The target was a ricin B lectin domain-containing protein from a Frankia species, possibly a single domain of that protein: MVNYVTGECLDSNGDGKIYTMDCNGGSYQVWRTSGSGTVVLTDAGTGLCLDSDGAGSAYTRTCNSGSTQQWRVSTQSDASKMFVNVASGRCLSTNATSYVFAGICISGGGGTYERWW

The starting design was a 92-residue minibinder: QKKELRIAMAAKFLEILKKLFEKKGMEFSSSSFAKFVESLSKEELIKVLKELGFEVDEDMSEEVLRGDLWRIFEAFKSPIERLLEIEEELSQ

The predicted pose of the binder on its target:
Amino acid sequence: MVNYVTGECLDSNGDGKIYTMDCNGGSYQVWRTSGSGTVVLTDAGTGLCLDSDGAGSAYTRTCNSGSTQQWRVSTQSDASKMFVNVASGRCLSTNATSYVFAGICISGGGGTYERWW
Amino acid sequence: QKKELRIAMAAKFLEILKKLFEKKGMEFSSSSFAKFVESLSKEELIKVLKELGFEVDEDMSEEVLRGDLWRIFEAFKSPIERLLEIEEELSQ
Repeated sequence: MVNYVTGECLDSNGDGKIYTMDCNGGSYQVWRTSGSGTVVLTDAGTGLCLDSDGAGSAYTRTCNSGSTQQWRVSTQSDASKMFVNVASGRCLSTNATSYVFAGICISGGGGTYERWW
Repeated sequence: QKKELRIAMAAKFLEILKKLFEKKGMEFSSSSFAKFVESLSKEELIKVLKELGFEVDEDMSEEVLRGDLWRIFEAFKSPIERLLEIEEELSQ
């Protein structure tokens, strides 16, 4: 998963931290999708699932059946994707410092840091 | 319709930003926004986001809130800059 603005890859580690960094082709940057329309995202390197709380923190955790690990895929007109957390309604986002969080979903166009390839 | 909503949101955002920059003794420009966002306390971040009409939780960290405000500005930067240009023209 590559961020639309930064060109960095979504990465996670065994401690459950999530961030972006330079794309390296490694398994910690490979995200397996299960489901359609609404998905679970599993890091291939750790086996942990993308997760977020109601306060906008994002991380990876042992996979569960909870809505905090479920993400609605919204495909944009340019084919980039937004990932909306089912529990919170917030969007998987990054910033200019490689920080990853669940942010406000920006509608009406122009929202770019929450778009992924 | 979506363009009218986007312009209206950009105008509202610009109005809020001008008041906040003035309160902090800063003149608004798109180049000063990163420094401005870094200067805001958690309480100020929450207030700005709520005034813009966004739902935010007091349990959210400053980093989440600051990221939200930064991203919202980046999303509306172009129409905000256009509105500033129009204001400059009308001041002549």

The site combined target strand residues, including R90, Y99 and F101, with loops bearing A55, I104, I106, Y113 and E114. The binder addressed it mainly through helix 4 and the preceding loop. Nothing was tested at the bench: all structures and effects on binding came from computation.

The first mutant was I72K/E74S, in helix 4, where I72 lay against target I106 and E74 against target Y113. It came out far behind the starting design in the prediction, with no reliable placement on the target. A charge beside nonpolar I106, or a serine too short to cover Y113, could have been responsible.

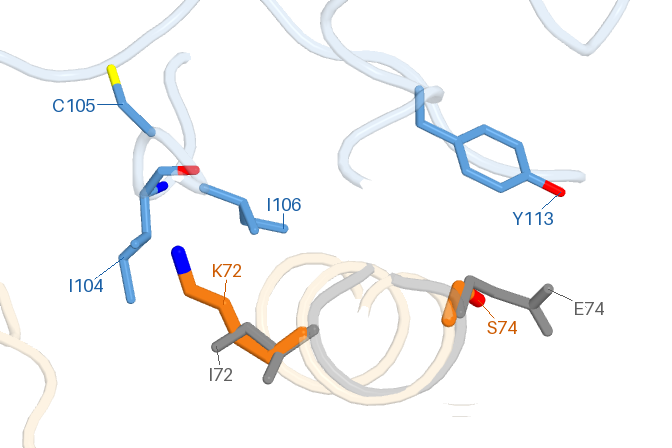
I72K/E74S overlaid on the earlier pose near target I106 and Y113, with old side chains gray, new ones orange and target residues blue. In every panel, a dashed line is a polar contact in that particular model; the text goes by what most predictions agree on, which may be fewer bonds.

In R6Y/F54Y, helix 1 residue R6 had grazed the target's G108 to G110 loop, and loop residue F54 had rested on target I104. The predicted outcome was about level, so the starting design stayed. Y6 lay against G109, Y54 kept the I104 contact, and binder A75 gained a backbone hydrogen bond with target G110, all without evident net benefit.

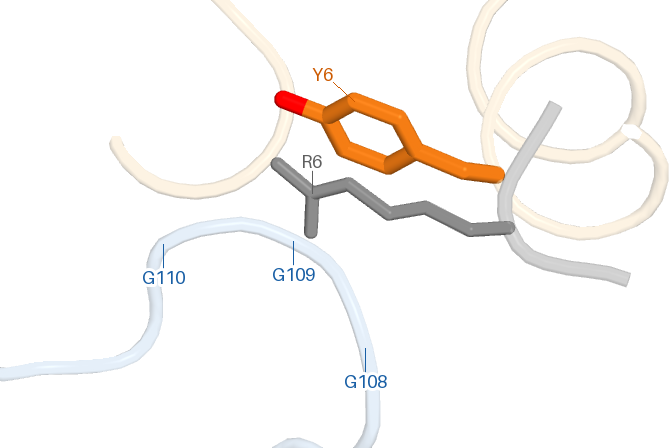
R6Y beside target G108, G109 and G110.

L5A/M60I/R71A changed L5, which had no lasting target contact, loop residue M60, which touched target A55 and R90, and R71 of helix 4. That arginine lay against target S93, F101, I106 and Y113, hydrogen-bonded to the I104 backbone and formed a salt bridge with E114. The substitutions were expected to hurt greatly, and the binding mode became uncertain. Losing the arginine's network was the likeliest cause, though it was not tested alone.

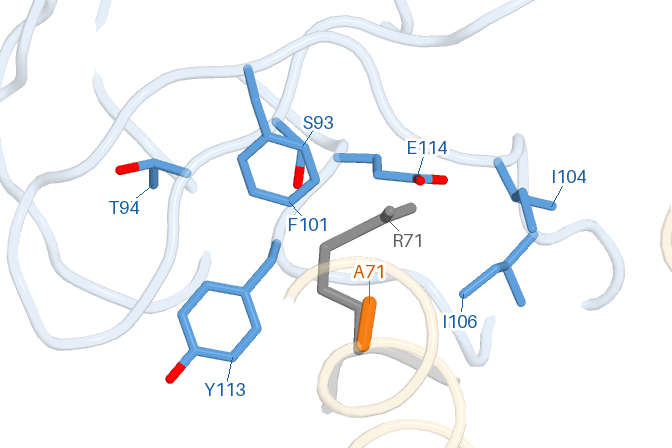
R71A among target S93, F101, I104, I106, Y113 and E114.

V64S/A75G altered two small nonpolar residues of helix 4: V64 met target G56, Y99 and F101, while A75 met I106 and G110. This mutant fell far behind in the prediction and could not be placed with confidence. Both substitutions removed nonpolar surface, and glycine may also have loosened the helix.

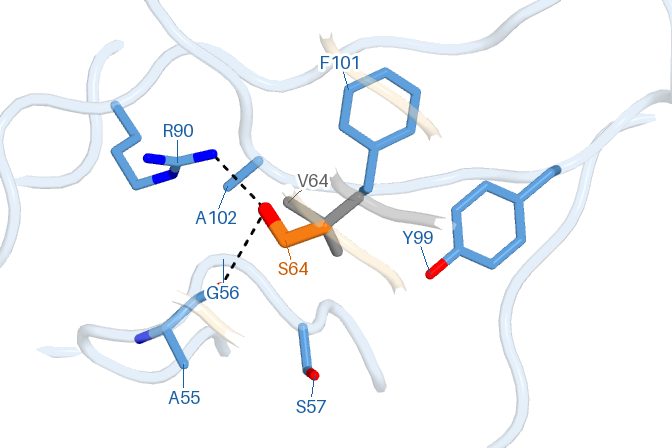
V64S near target G56, Y99 and F101.

G67K/E74W enlarged G67, which only brushed target F101, and E74, the neighbor of target Y113. It was expected to hurt badly, and no dependable complex emerged. A glycine facing the target may mark a spot with little room, although the bulky tryptophan could also have interfered.

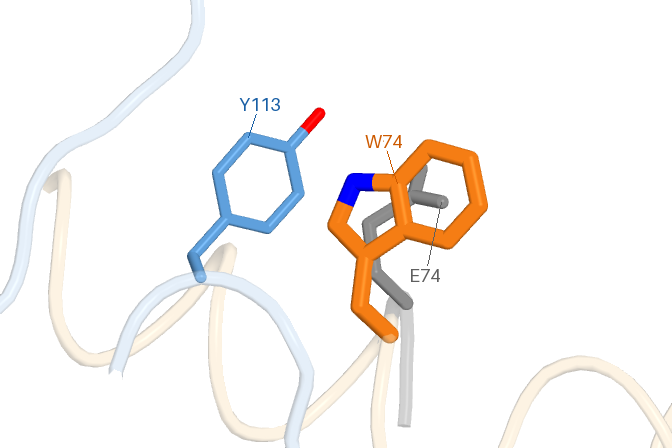
E74W overlaid on the earlier pose beside target Y113.

F54Y/I86L revisited the ring lying on target I104 and changed I86, a helix 4 residue without steady target contact. It came out ahead in the prediction and became the running best. Y54 still touched I104, and L86 stayed clear of the target, so the contacts did not explain the gain. Since F54Y had also appeared in a level mutant, it could not simply be given the credit.

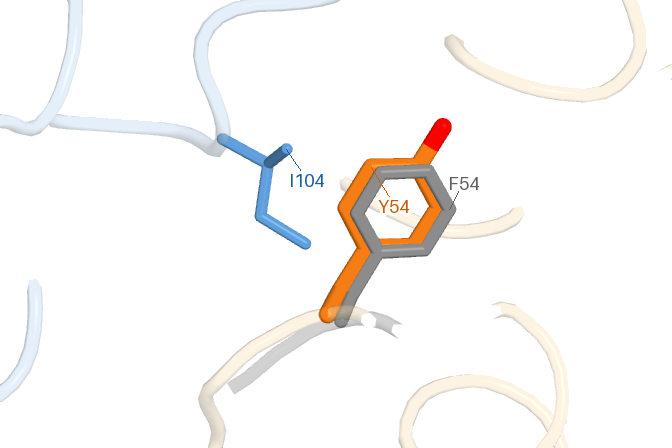
F54Y beside target I104.

V64F/D68F placed two aromatic rings in helix 4. V64 had contacted target G56 and F101; D68 had formed a salt bridge with target R90, lain against G103 and I104, and hydrogen-bonded to the I104 backbone. The prediction put this mutant far behind the running best, with its position unresolved. Phenylalanine could not replace the carboxylate's polar interactions, and either ring may have crowded the interface.

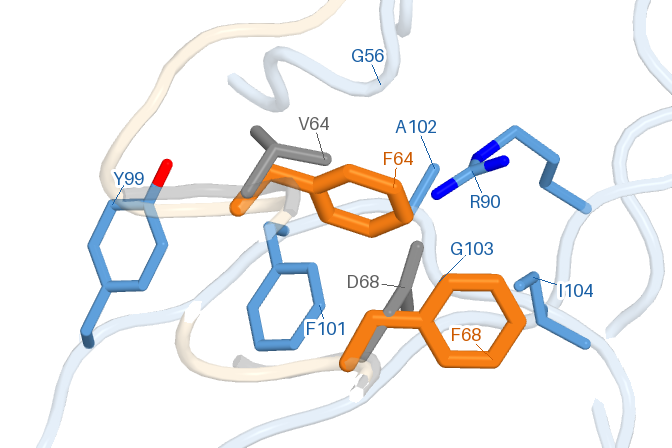
V64F/D68F overlaid on the earlier pose near target G56, R90, F101, G103 and I104.

Y54N/M60R changed the loop residues covering target I104 and target A55 and R90, respectively. A large loss of binding was predicted, with no trustworthy pose. Asparagine offered less cover for I104, and arginine would have brought positive charge close to R90; either might have done the damage.

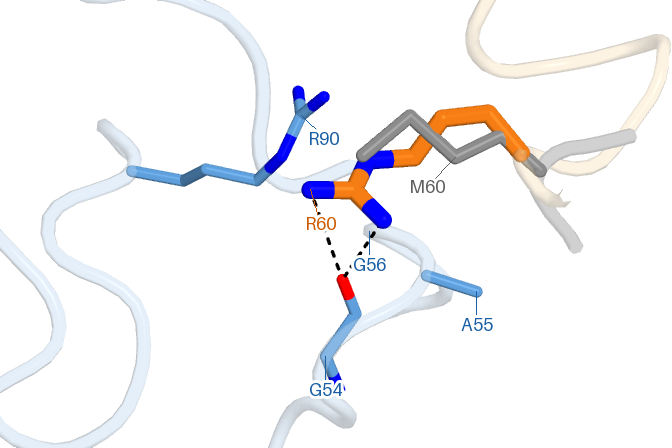
M60R near target A55 and R90.

Next came V64Y/F76I, replacing the valine against target G56 and F101 and a helix 4 phenylalanine that skimmed target I106 and S107. It was expected to hurt severely and yielded no convincing complex. Serine, phenylalanine and tyrosine at position 64 had now all accompanied large losses, suggesting a snug space for a compact nonpolar residue, though each came with another substitution.

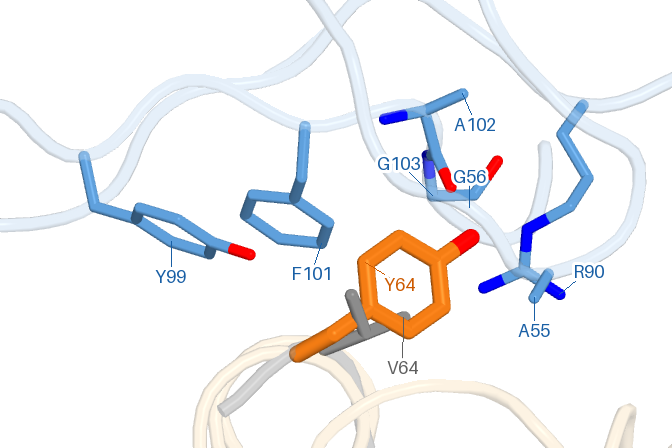
V64Y overlaid on the earlier pose near target G56, Y99 and F101.

I72F/E74K/A75S changed the helix 4 residues touching target I106, Y113, and I106 with G110, respectively. In the prediction it trailed the running best by a wide margin and lacked a credible placement. Extra bulk or a hydroxyl may have disturbed the nonpolar fit around I106, but the charge reversal at 74 was another candidate.

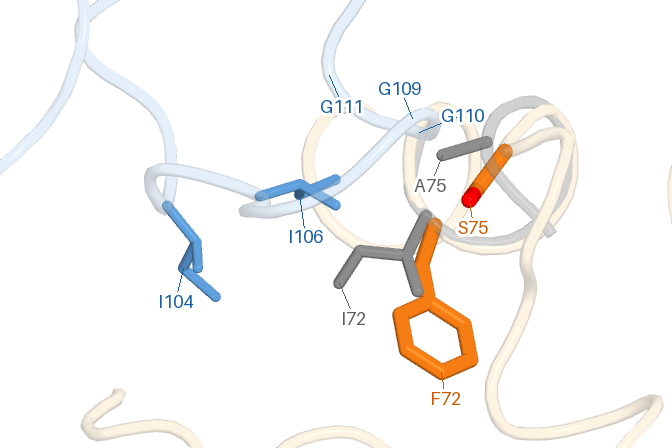
I72F and A75S near target I104, I106 and G110.

In S61N/W70F, loop residue S61 had lightly touched target Y99, while W70 of helix 4 lay against target N95, A96 and Y113. The pair was expected to help and was carried into the running best. F70 kept the same partners with a smaller ring, and the N61 backbone hydrogen-bonded to that of target A55. Asparagine may have favored a loop shape that allowed this bond, although the two contributions were not separated.

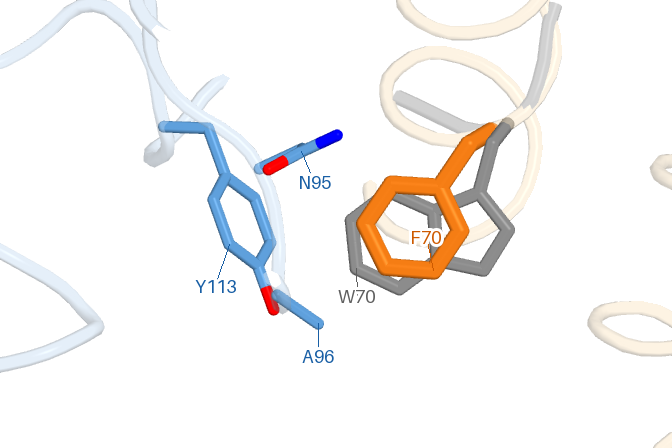
W70F beside target N95, A96 and Y113.

D68I/R71I replaced both residues that hydrogen-bonded to the target I104 backbone, including the salt-bridge partner of target E114. It came out far behind in the prediction, with no settled binding mode. Isoleucine side chains cannot form these bonds, so polar target groups were probably left without partners.

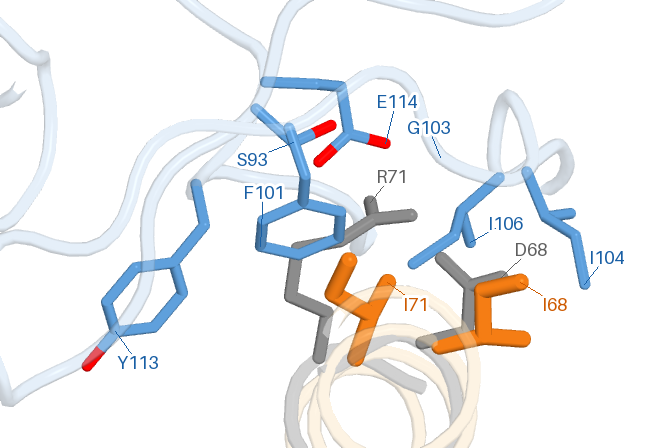
D68I/R71I overlaid on the earlier pose near target F101, I104, I106 and E114.

G67R/R71L put arginine at the glycine grazing target F101 and leucine at the arginine reaching target I104 and E114. This was expected to hurt heavily, and the pose became unreliable. An arginine one helical turn away evidently did not compensate, and it may itself have been too large for position 67.

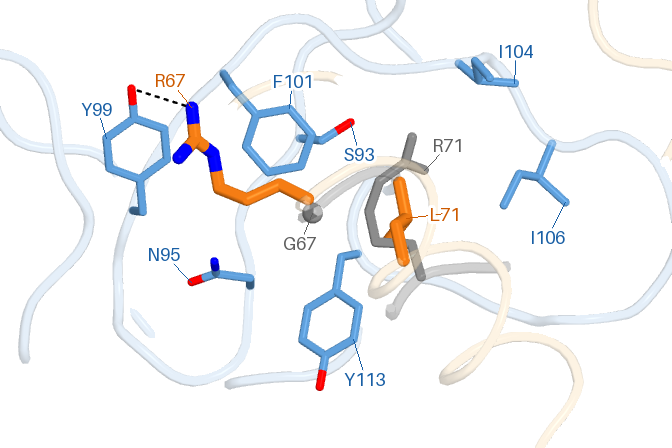
G67R/R71L near target Y99, F101, I104, I106 and Y113.

N61T/E74M changed the asparagine whose backbone bonded to target A55 and the glutamate against target Y113. The mutant came out behind in the prediction and was not kept. T61 retained the backbone bond and M74 still met Y113, so the contacts gave no clear reason. Branched threonine may have suited the loop less well, or methionine this part of the helix.

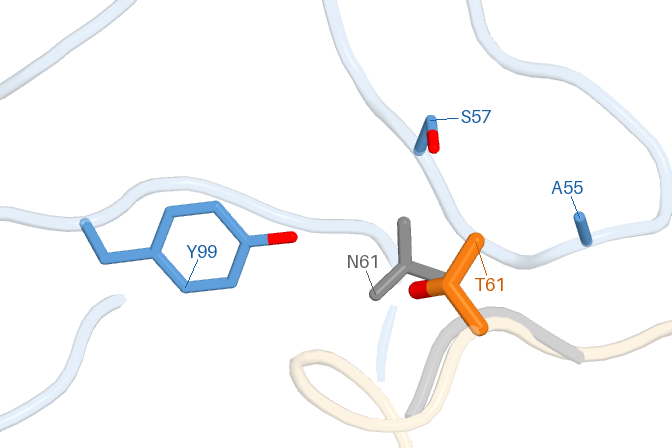
N61T near target A55, S57 and Y99.

K2Q/M9F/M60L combined two helix 1 positions lacking steady target contacts with the methionine against target A55 and R90. It was expected to help and became the running best. L60 kept both contacts, while Q2 and F9 made no lasting ones. Leucine may have supplied similar nonpolar surface with less flexibility, or helix 1 may have been stabilized. The earlier loss with isoleucine at 60 was no fair comparison, because that mutant also lacked R71.

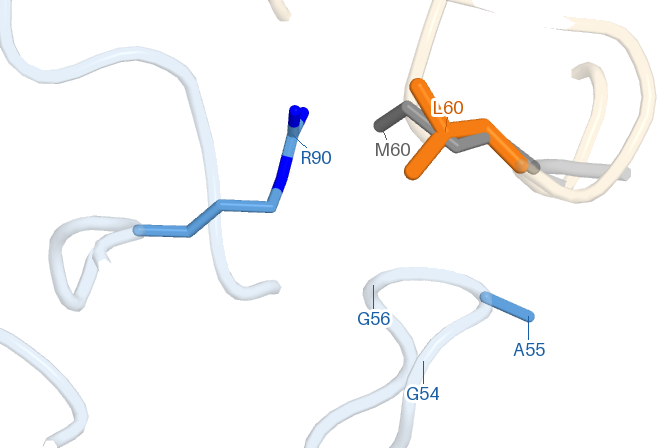
M60L near target A55 and R90.

L60P/D68E/F76L altered the leucine against target A55 and R90, the aspartate bonded to target R90 and I104, and the phenylalanine brushing target I106 and S107. The prediction left it far behind, without a dependable pose. Glutamate preserved the charge but may have reached too far, while proline could have distorted the loop; F76L could not be excluded either.

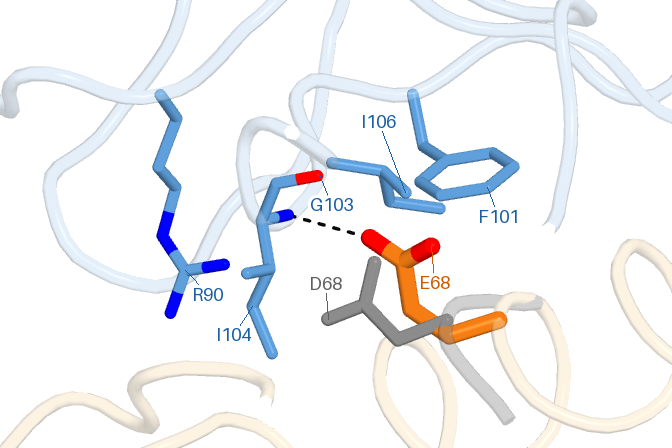
D68E near target R90, G103 and I104.

The best design overall therefore carried K2Q/M9F/F54Y/M60L/S61N/W70F/I86L, and it came out far ahead of the start in the prediction: QQKELRIAFAAKFLEILKKLFEKKGMEFSSSSFAKFVESLSKEELIKVLKELGYEVDEDLNEEVLRGDLFRIFEAFKSPIERLLELEEELSQ

Its interface was modelled with confidence. There, binder N61 also hydrogen-bonded to target S57, binder R6 bonded to the target G108 backbone, and binder A75 lay against target I106 and T112.

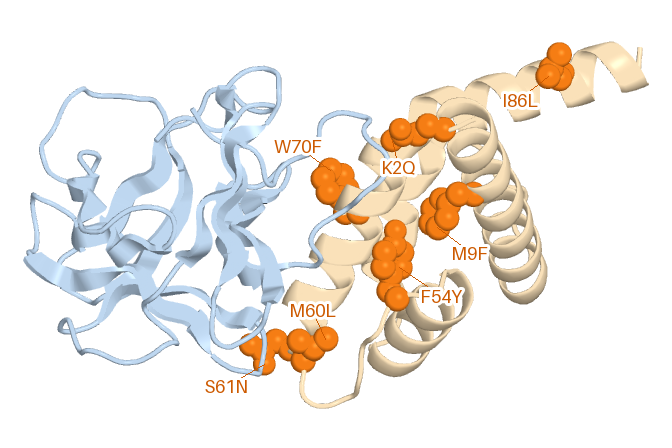
The whole final complex, with the target pale blue, the binder pale orange and side chains that differ from the start as orange spheres.

For this target, the predictions favored a polar center on binder helix 4: aspartate at 68 for target R90 and the I104 backbone, and arginine at 71 for that backbone and E114. Around it they favored a close fit, with valine at 64 and glycine at 67 near target F101, isoleucine at 72 and alanine at 75 against target I106, and an aromatic ring at 70 and glutamate at 74 beside target Y113. In the binder loop, they favored an aromatic residue at 54 over target I104, with leucine at 60 and asparagine at 61 near target A55.

Because substitutions always came in groups, these preferences remain inferences. The predictions argued against nonpolar replacements at 68 or 71, even lengthening the acid at 68, adding bulk at 64 or 67, and placing positive charge near target R90 or I106. The predicted gains came from modest substitutions around the edge of the interface or away from it, with the center left intact.